# Shaping a minibinder against an acidic strand edge

How does a protein grip a surface where negative charges, which prefer water, lie among aromatic rings, which prefer cover? That is the problem posed by this site on a Regulator of ribonuclease activity B domain-containing protein from Pseudomonadota. Every structure and binding effect described here is computed, and however believable, none has been measured.

Target sequence, possibly one domain of the protein: MIKNFPNDDDGDVLKGLQEKGVDLNQPRKIEYYCYAENESVAFKIAAKIEDLGYQCDVFHDENASSIDKVYSVYCAQIMVPAYDDIIRTQSELNSALSNFNTKCDGWGTLVE

Starting binder, 71 residues: GPPRERKARIIFVKPDGSEVTRTAVAIEYPDEEEKLYRVVLDGEEREYTKKELIEAARERGLDVVRIITQK

Here is the predicted structure of the unmutated complex.
């Protein structure tokens, strides 16, 4: 049976995962990401979010189309990707990110 | 000497506009100018230059839109 999700960006991600065969009732490694203004800030963000229990990695796009997309931080945890929990997690991350003039810009998981 | 390896992500776009992400390893050999990417495509792992990766993806109906490497 196909689940119905809200018509918003997060609902669209969940719908896409379901269409790719992801079992949304099982815990999965969910990655949340944000952009950082420079490398130093990216590592400070990573350290802060790791203190919340995430595994964070800093990435660099050597061919970024704009300077504000050169550095990104991907922060992962194991969770059941229920819509309400995804929304709450992004809110909690955005509170932690507020001191860095950035916000969660998206989330997802890797599907083969 | 041994090559440097870093985690990477390859972001592809399908014809319908949706994105697909693959994990990869970016590889820098000491005596080579061009970076390589080790990626599994269709169950086969291979090392590609950026140009070869773009070409291999297009053979599969995918456009490479972003390559990011771990710092």
């Amino acid at each position: 049976m196909i689940k119905n999700f809200p018509n918003d960006d997060d609902g669209d991600v969940l719908k896409g995962l379901q269409e790719k065969g992801v079992d949304l009732n099982q815990p999965r490694k969910i990655e949340y990401y944000c952009y950082a203004e420079n490398e130093s800030v990216a590592f400070k963000i990573a350290a802060k979010i790791e203190d919340l229990g995430y595994q964070c990695d800093v990435f660099h796009d050597e061919n970024a189309s704009s300077i504000d997309k050169v550095y990104s931080v991907y922060c992962a945890q194991i969770m059941v990707p229920a819509y309400d929990d995804i929304i709450r997690t992004q809110s909690e991350l955005n509170s932690a990110l507020s001191n860095f003039n950035t916000k969660c810009d998206g989330w997802g998981t890797l599907v083969e | 000497g041994p090559p440097r390896e870093r985690k990477a992500r390859i972001i592809f776009v399908k014809p319908d506009g949706s994105e697909v992400t693959r994990t990869a390893v970016a590889i820098e050999y000491p005596d080579e100018e061009e970076k390589l990417y080790r990626v599994v495509l269709d169950g086969e792992e291979r090392e590609y230059t950026k140009k070869e990766l773009i070409e291999a993806a297009r053979e599969r109906g995918l456009d490479v839109v972003r390559i990011i490497t771990q710092k």

The binder's fifth strand runs along a target strand, with binder T69 and K71 making backbone hydrogen bonds to target H60 and V58. Each round makes one change to the running best, initially this design.

## Round 1: R66N

What happens when arginine 66, on the binder's fifth strand, becomes a shorter, neutral asparagine?

Prediction: A large loss, so the starting design stays. R66 rests against target D61, and its length and positive charge may suit this acidic surface. The variant cannot be placed reliably on the target, leaving asparagine's contacts unknown.

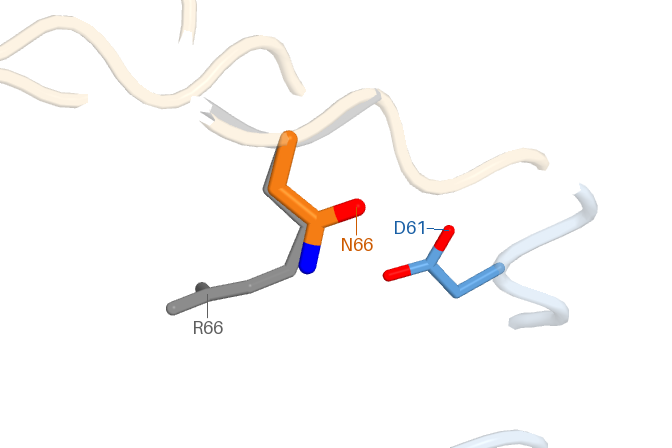
R66N is laid onto the earlier design's pose near target D61, with the old side chain gray, the new one orange and the target residue blue. In every panel, a dashed line is a polar contact in that particular model; the text counts only contacts that most of the models share.

## Round 2: K71L

How does the binder fare with leucine replacing the lysine at its C-terminal tip?

Prediction: It is predicted to bind better, and K71L joins the running best. Lysine forms a salt bridge with target E39 and lies against F43, V58 and H60. Leucine gives up the bridge but keeps those neighbors and the backbone bond to V58, and it also reaches target Y71. Elsewhere, binder Y37 loses its hydrogen bond to target E62. A better fit in this partly aromatic patch may outweigh the lost polar interactions.

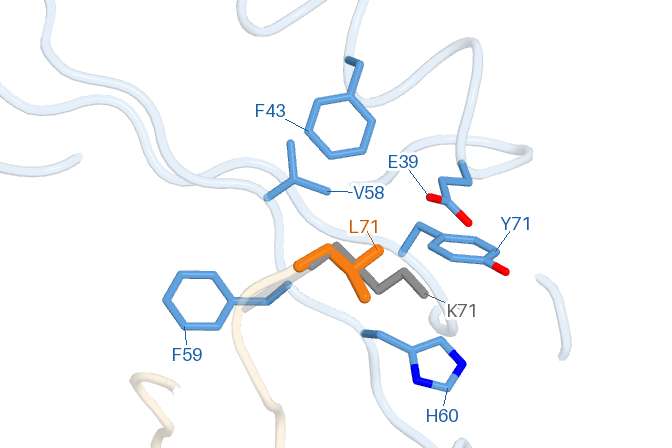
K71L is shown among target E39, F43, V58, F59, H60 and Y71.

## Round 3: T23E

Does it matter if threonine 23, on the binder's second strand, becomes a negatively charged glutamate?

Prediction: The change is predicted to be neutral and is not kept. Both side chains lean on target L110, which suggests that this contact is undemanding about shape and charge.

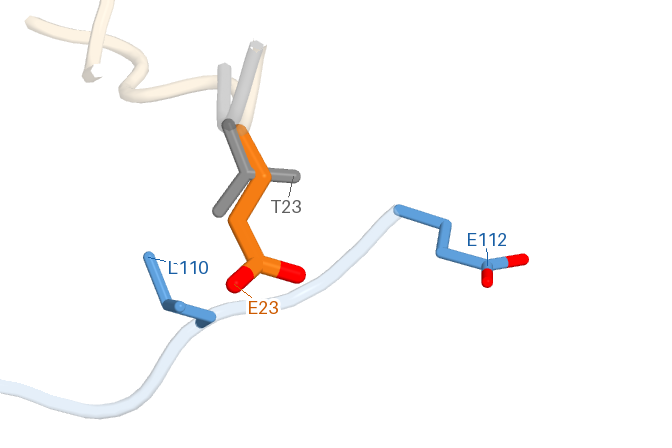
T23E appears beside target L110 and E112.

## Round 4: R9Q

What follows from exchanging arginine 9, on the binder's first strand, for glutamine?

Prediction: The variant is predicted to bind far worse, and R9 stays. Arginine pairs its charge with target E31 while lying against the ring of F59. Glutamine can form hydrogen bonds but no salt bridge, a likely reason for the loss, although the variant yields no dependable bound structure to confirm this.

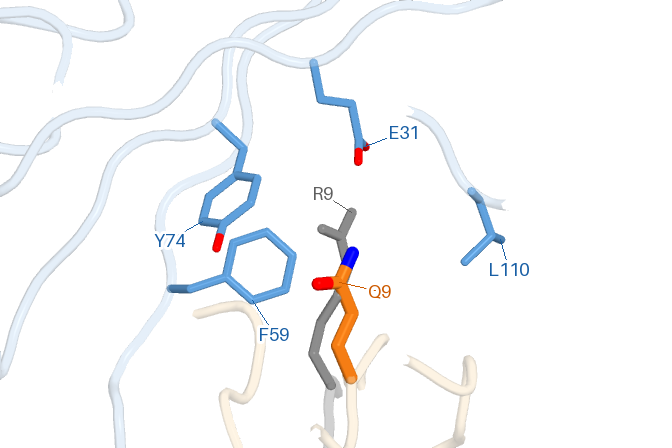
R9Q is drawn with target E31, F59, Y74 and L110.

## Round 5: I67K

What does a positively charged lysine do in place of isoleucine 67 on the binder's fifth strand?

Prediction: It is predicted to be strongly deleterious and is dropped. I67 only grazes target H60, D61 and E62, and the variant's placement is uncertain, so contacts do not explain the result. Isoleucine branches at its beta carbon, next to the backbone, a shape that favors strands. It may help hold this one in position.

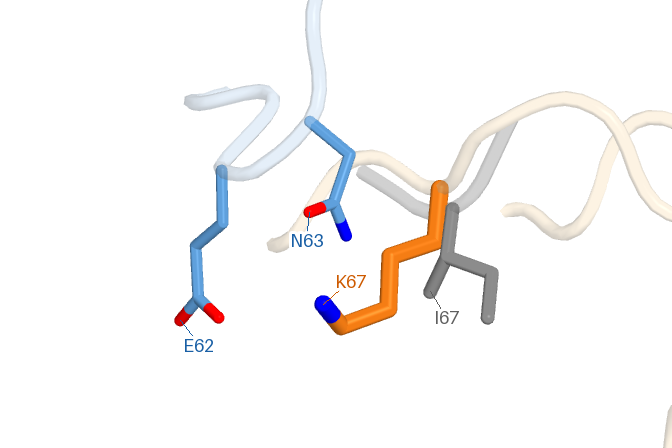
I67K is overlaid on the earlier design's pose beside target E62 and N63.

## Round 6: I68L

Leucine has the same atoms as isoleucine but branches one carbon farther out. What does that swap do at binder position 68, on the fifth strand?

Prediction: A large predicted gain makes this the running best. Both residues contact target F59, D61 and Y74, and leucine actually drops a contact with H60. Elsewhere, binder T23 eases away from target L110, while K50, on the binder's helix, settles against target N63 and hydrogen-bonds to it and to the backbone of E62. Leucine's shape may let the whole binder seat differently.

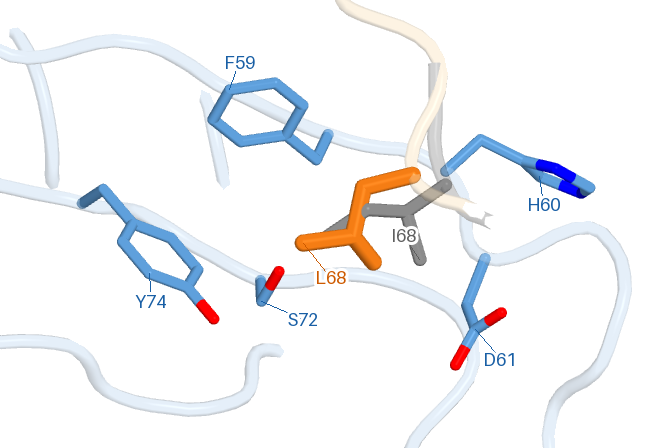
I68L is shown with target F59, H60, D61, S72 and Y74.

## Round 7: L68V

What if the binder's new leucine shrinks to valine?

Prediction: Binding is predicted to be far worse, so L68 remains. Valine still meets target F59 and D61 but no longer Y74. Binder K50 lets go of target E62 and N63, and binder T23 returns to target L110. Since valine is beta-branched like isoleucine, this reversal suggests that the position of the branch affects how the binder sits.

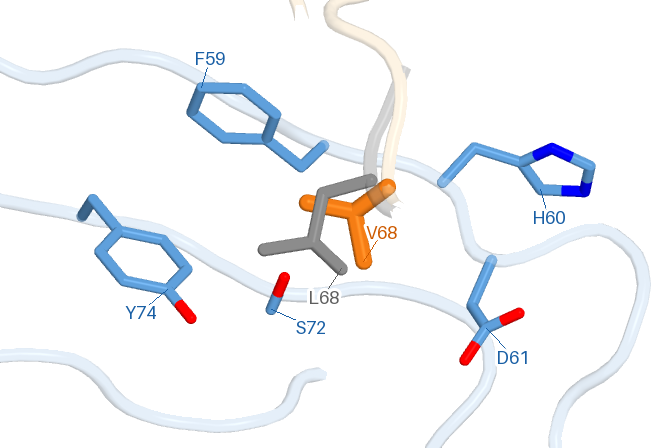
L68V appears among target F59, H60, D61, S72 and Y74.

## Round 8: T23R

How does a long, positive arginine compare with threonine at binder position 23?

Prediction: There is no appreciable predicted difference, and T23 stays. Threonine now only brushes target L110 and E112, whereas arginine lies against L110 and forms a salt bridge with E112. Binder T69 also gains a hydrogen bond to target E62. The cost of immobilizing a flexible side chain and stripping away its water may cancel these additions.

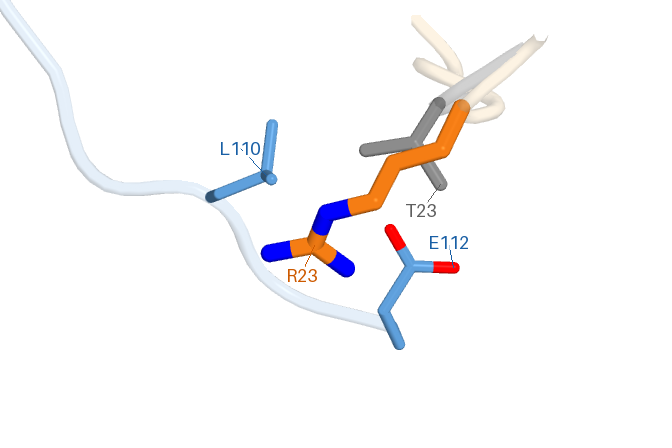
T23R is drawn next to target L110 and E112.

## Round 9: L71R

What is the effect of returning a positive side chain to the binder's tip, this time arginine?

Prediction: The variant is predicted to bind about as well, leaving L71 in place. In the running best, leucine touches target E39, F43, V58, F59, H60 and Y71. Arginine loses target Y71, keeps the others and forms a salt bridge with E39. Binder R66 also meets target Y33, and binder T69 adds hydrogen bonds to target H60 and E62. The trade appears even, so charge alone is unlikely to explain lysine's poorer showing.

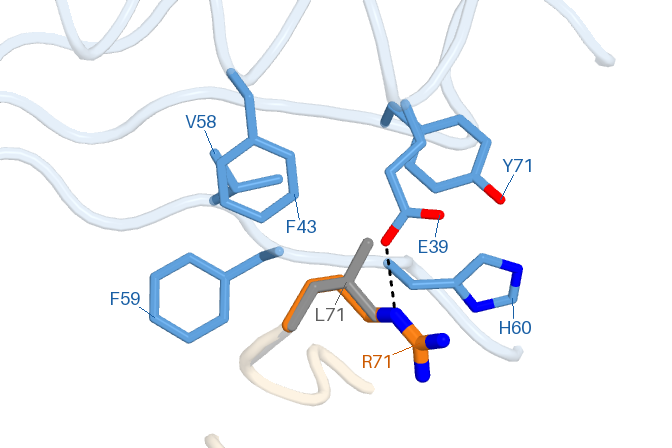
L71R is shown among target E39, F43, V58, F59, H60 and Y71.

## Round 10: L68Y

How does the design respond to an aromatic tyrosine at binder position 68?

Prediction: The predicted loss is large, and leucine is retained. Tyrosine keeps target F59 and D61 but loses Y74. Hydrogen bonds from binder K50 to target E62 and from the binder's V64 backbone to target N63 disappear. A new salt bridge between binder K7 and target D57, and a bond from binder T69 to target E62, do not compensate. The bulky ring probably shifts the binder.

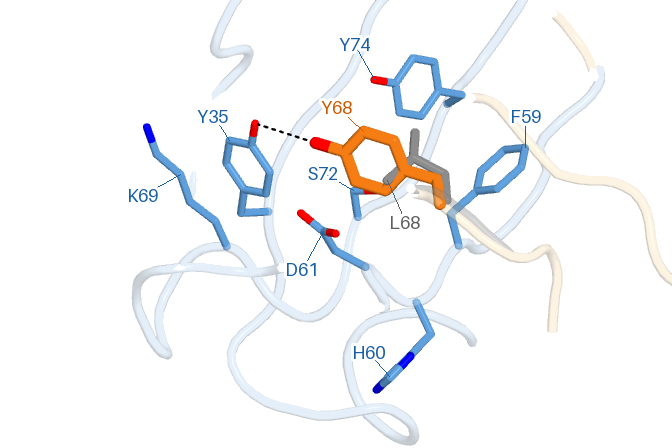
L68Y is drawn with target residues including Y35, F59, D61 and Y74.

## Round 11: L71M

What comes of putting a flexible, unbranched methionine at the binder's tip?

Prediction: This is predicted to be neutral, and the running best stands. Methionine reproduces leucine's contacts, including target F43, Y71 and the backbone bond to V58, while binder T69 gains a hydrogen bond to target E62. The two nonpolar side chains seem interchangeable here.

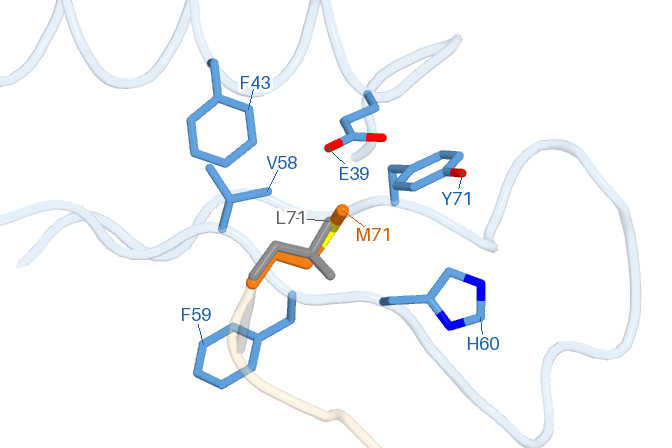
L71M appears with target E39, F43, V58, F59, H60 and Y71.

## Round 12: T23E

What does glutamate do at binder position 23 now that the design carries L68?

Prediction: Predicted binding again holds level, so threonine stays. Threonine sits at the fringe of target L110 and E112, and glutamate merely skims L110. A hydrogen bond appears between binder T69 and target E62, without evident benefit. Position 23 may be too peripheral to matter much.

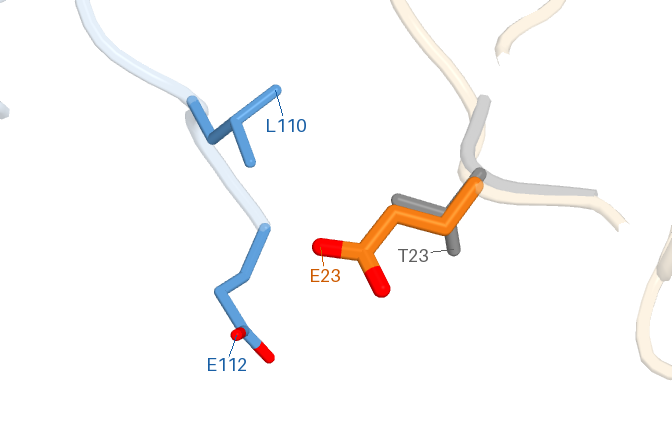
T23E is shown near target L110 and E112.

## Round 13: L71Q

How does polar, uncharged glutamine serve in place of the binder's terminal leucine?

Prediction: Neither gain nor loss is predicted, and L71 is kept. Glutamine hydrogen-bonds to target E39 and retains F43, V58, F59 and H60, though not Y71. Binder T69 adds contacts with target H60 and E62. The backbone bond to target V58 survives every substitution at the tip, where polar and nonpolar contacts can apparently stand in for each other.

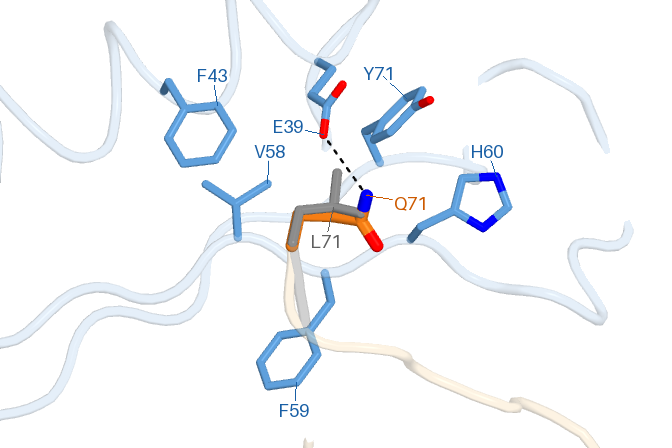
L71Q is drawn among target E39, F43, V58, F59, H60 and Y71.

## Round 14: L68F

What about phenylalanine, which lacks tyrosine's hydroxyl, at binder position 68?

Prediction: It is predicted to bind far worse than leucine and is set aside. The ring touches target F59 and D61 but misses Y74. Binder K50 and V64 lose contacts with target N63, and the backbone of binder I67 loses its bond to target D61. New polar links from binder K7, R66 and T69 to target D57, Y35 and E62, respectively, do not rescue it. With both aromatics faring poorly, the ring itself is the likely obstacle.

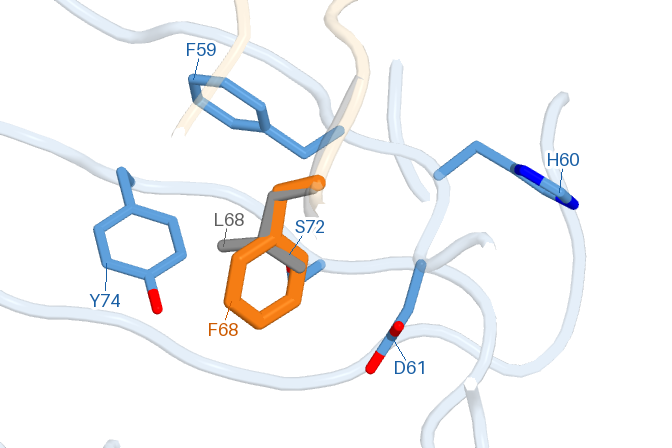
L68F appears beside target F59, H60, D61, S72 and Y74.

## Round 15: V64I

What does one extra carbon do when valine 64, on the binder's fifth strand, becomes isoleucine?

Prediction: The predicted effect is neutral, and V64 remains. Either residue hydrogen-bonds to target N63 through its backbone, so the larger side chain presumably has little to add.

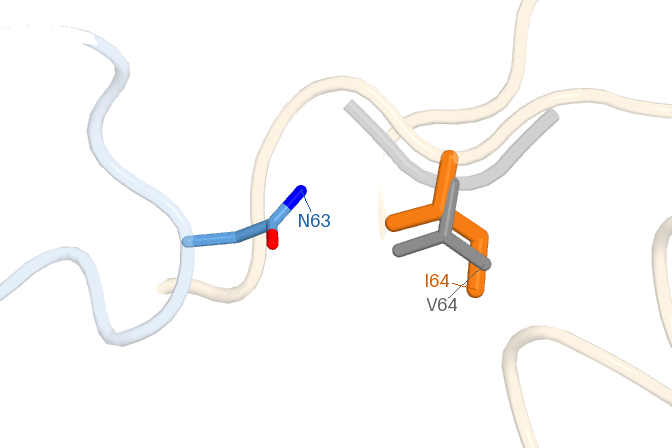
V64I is shown with target N63.

## Round 16: T69I

What happens when threonine 69, on the same binder strand, gives way to nonpolar isoleucine?

Prediction: The change is predicted to be beneficial and enters the running best. Isoleucine preserves the backbone hydrogen bond with target H60 and adds packing against E62. Glutamate has a hydrocarbon stem beneath its charge, and isoleucine may cover it while keeping threonine's strand-friendly branching.

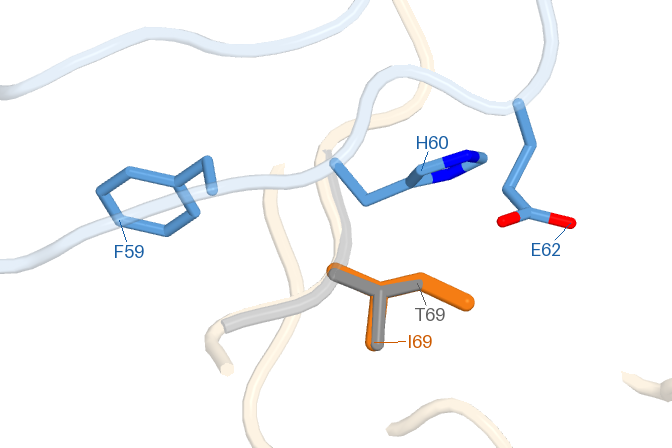
T69I is drawn beside target F59, H60 and E62.

## Round 17: I11L

How does exchanging isoleucine for leucine play out at position 11, on the binder's first strand?

Prediction: Binding is predicted to be much the same, so I11 stays. Isoleucine has only a glancing contact with target Y74, and leucine makes no lasting contact with the target, which may explain the indifference. Hydrogen bonds appear from the binder's V65 backbone to target N63 and from binder R66 to target Y35, with no net benefit.

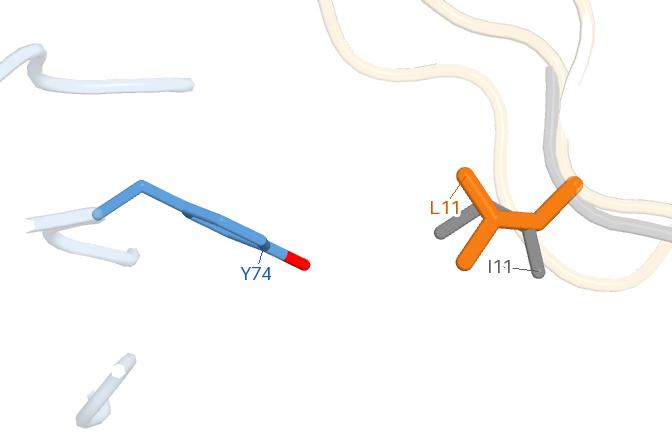
I11L appears near target Y74.

## What the target asks of a binder

The best design overall carries K71L, I68L and T69I, and is predicted to bind far better than the start, with a confidently modelled interface.

Final sequence: GPPRERKARIIFVKPDGSEVTRTAVAIEYPDEEEKLYRVVLDGEEREYTKKELIEAARERGLDVVRILIQL

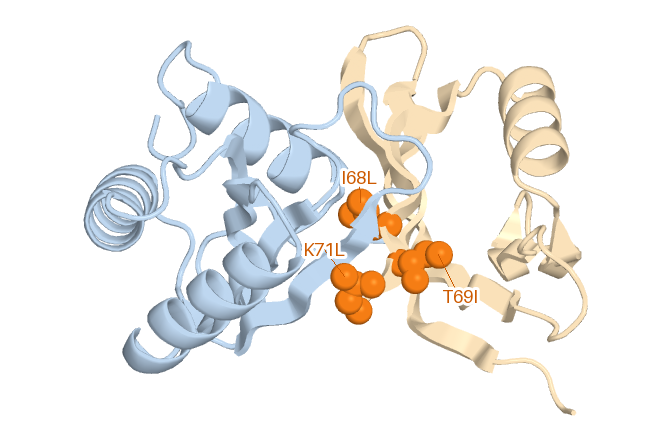
The final complex shows the target in pale blue and the binder in pale orange, with side chains that differ from the start as orange spheres.

The predictions favor a binder strand whose backbone pairs with target V58, H60 and E62. Along it, they favor leucine at binder position 68, against target F59, D61 and Y74, and isoleucine at 69, against target E62. At the binder's tip, leucine does better than lysine, while arginine, methionine and glutamine each match leucine.

They also favor keeping binder R9 beside target E31 and F59, binder R66 beside target D61, and binder I67, which in the final model lies against target E62 and N63. Each of these was compared with only one alternative. Binder positions 11, 23 and 64 tolerate the changes tried.

The choices to avoid, by these predictions, are beta-branched or aromatic residues at binder position 68, lysine at 67, and shorter, neutral amides in place of R9 or R66. On this acidic surface, an added salt bridge or hydrogen bond often brings no predicted gain, whereas moving a single methyl group can bring a large one.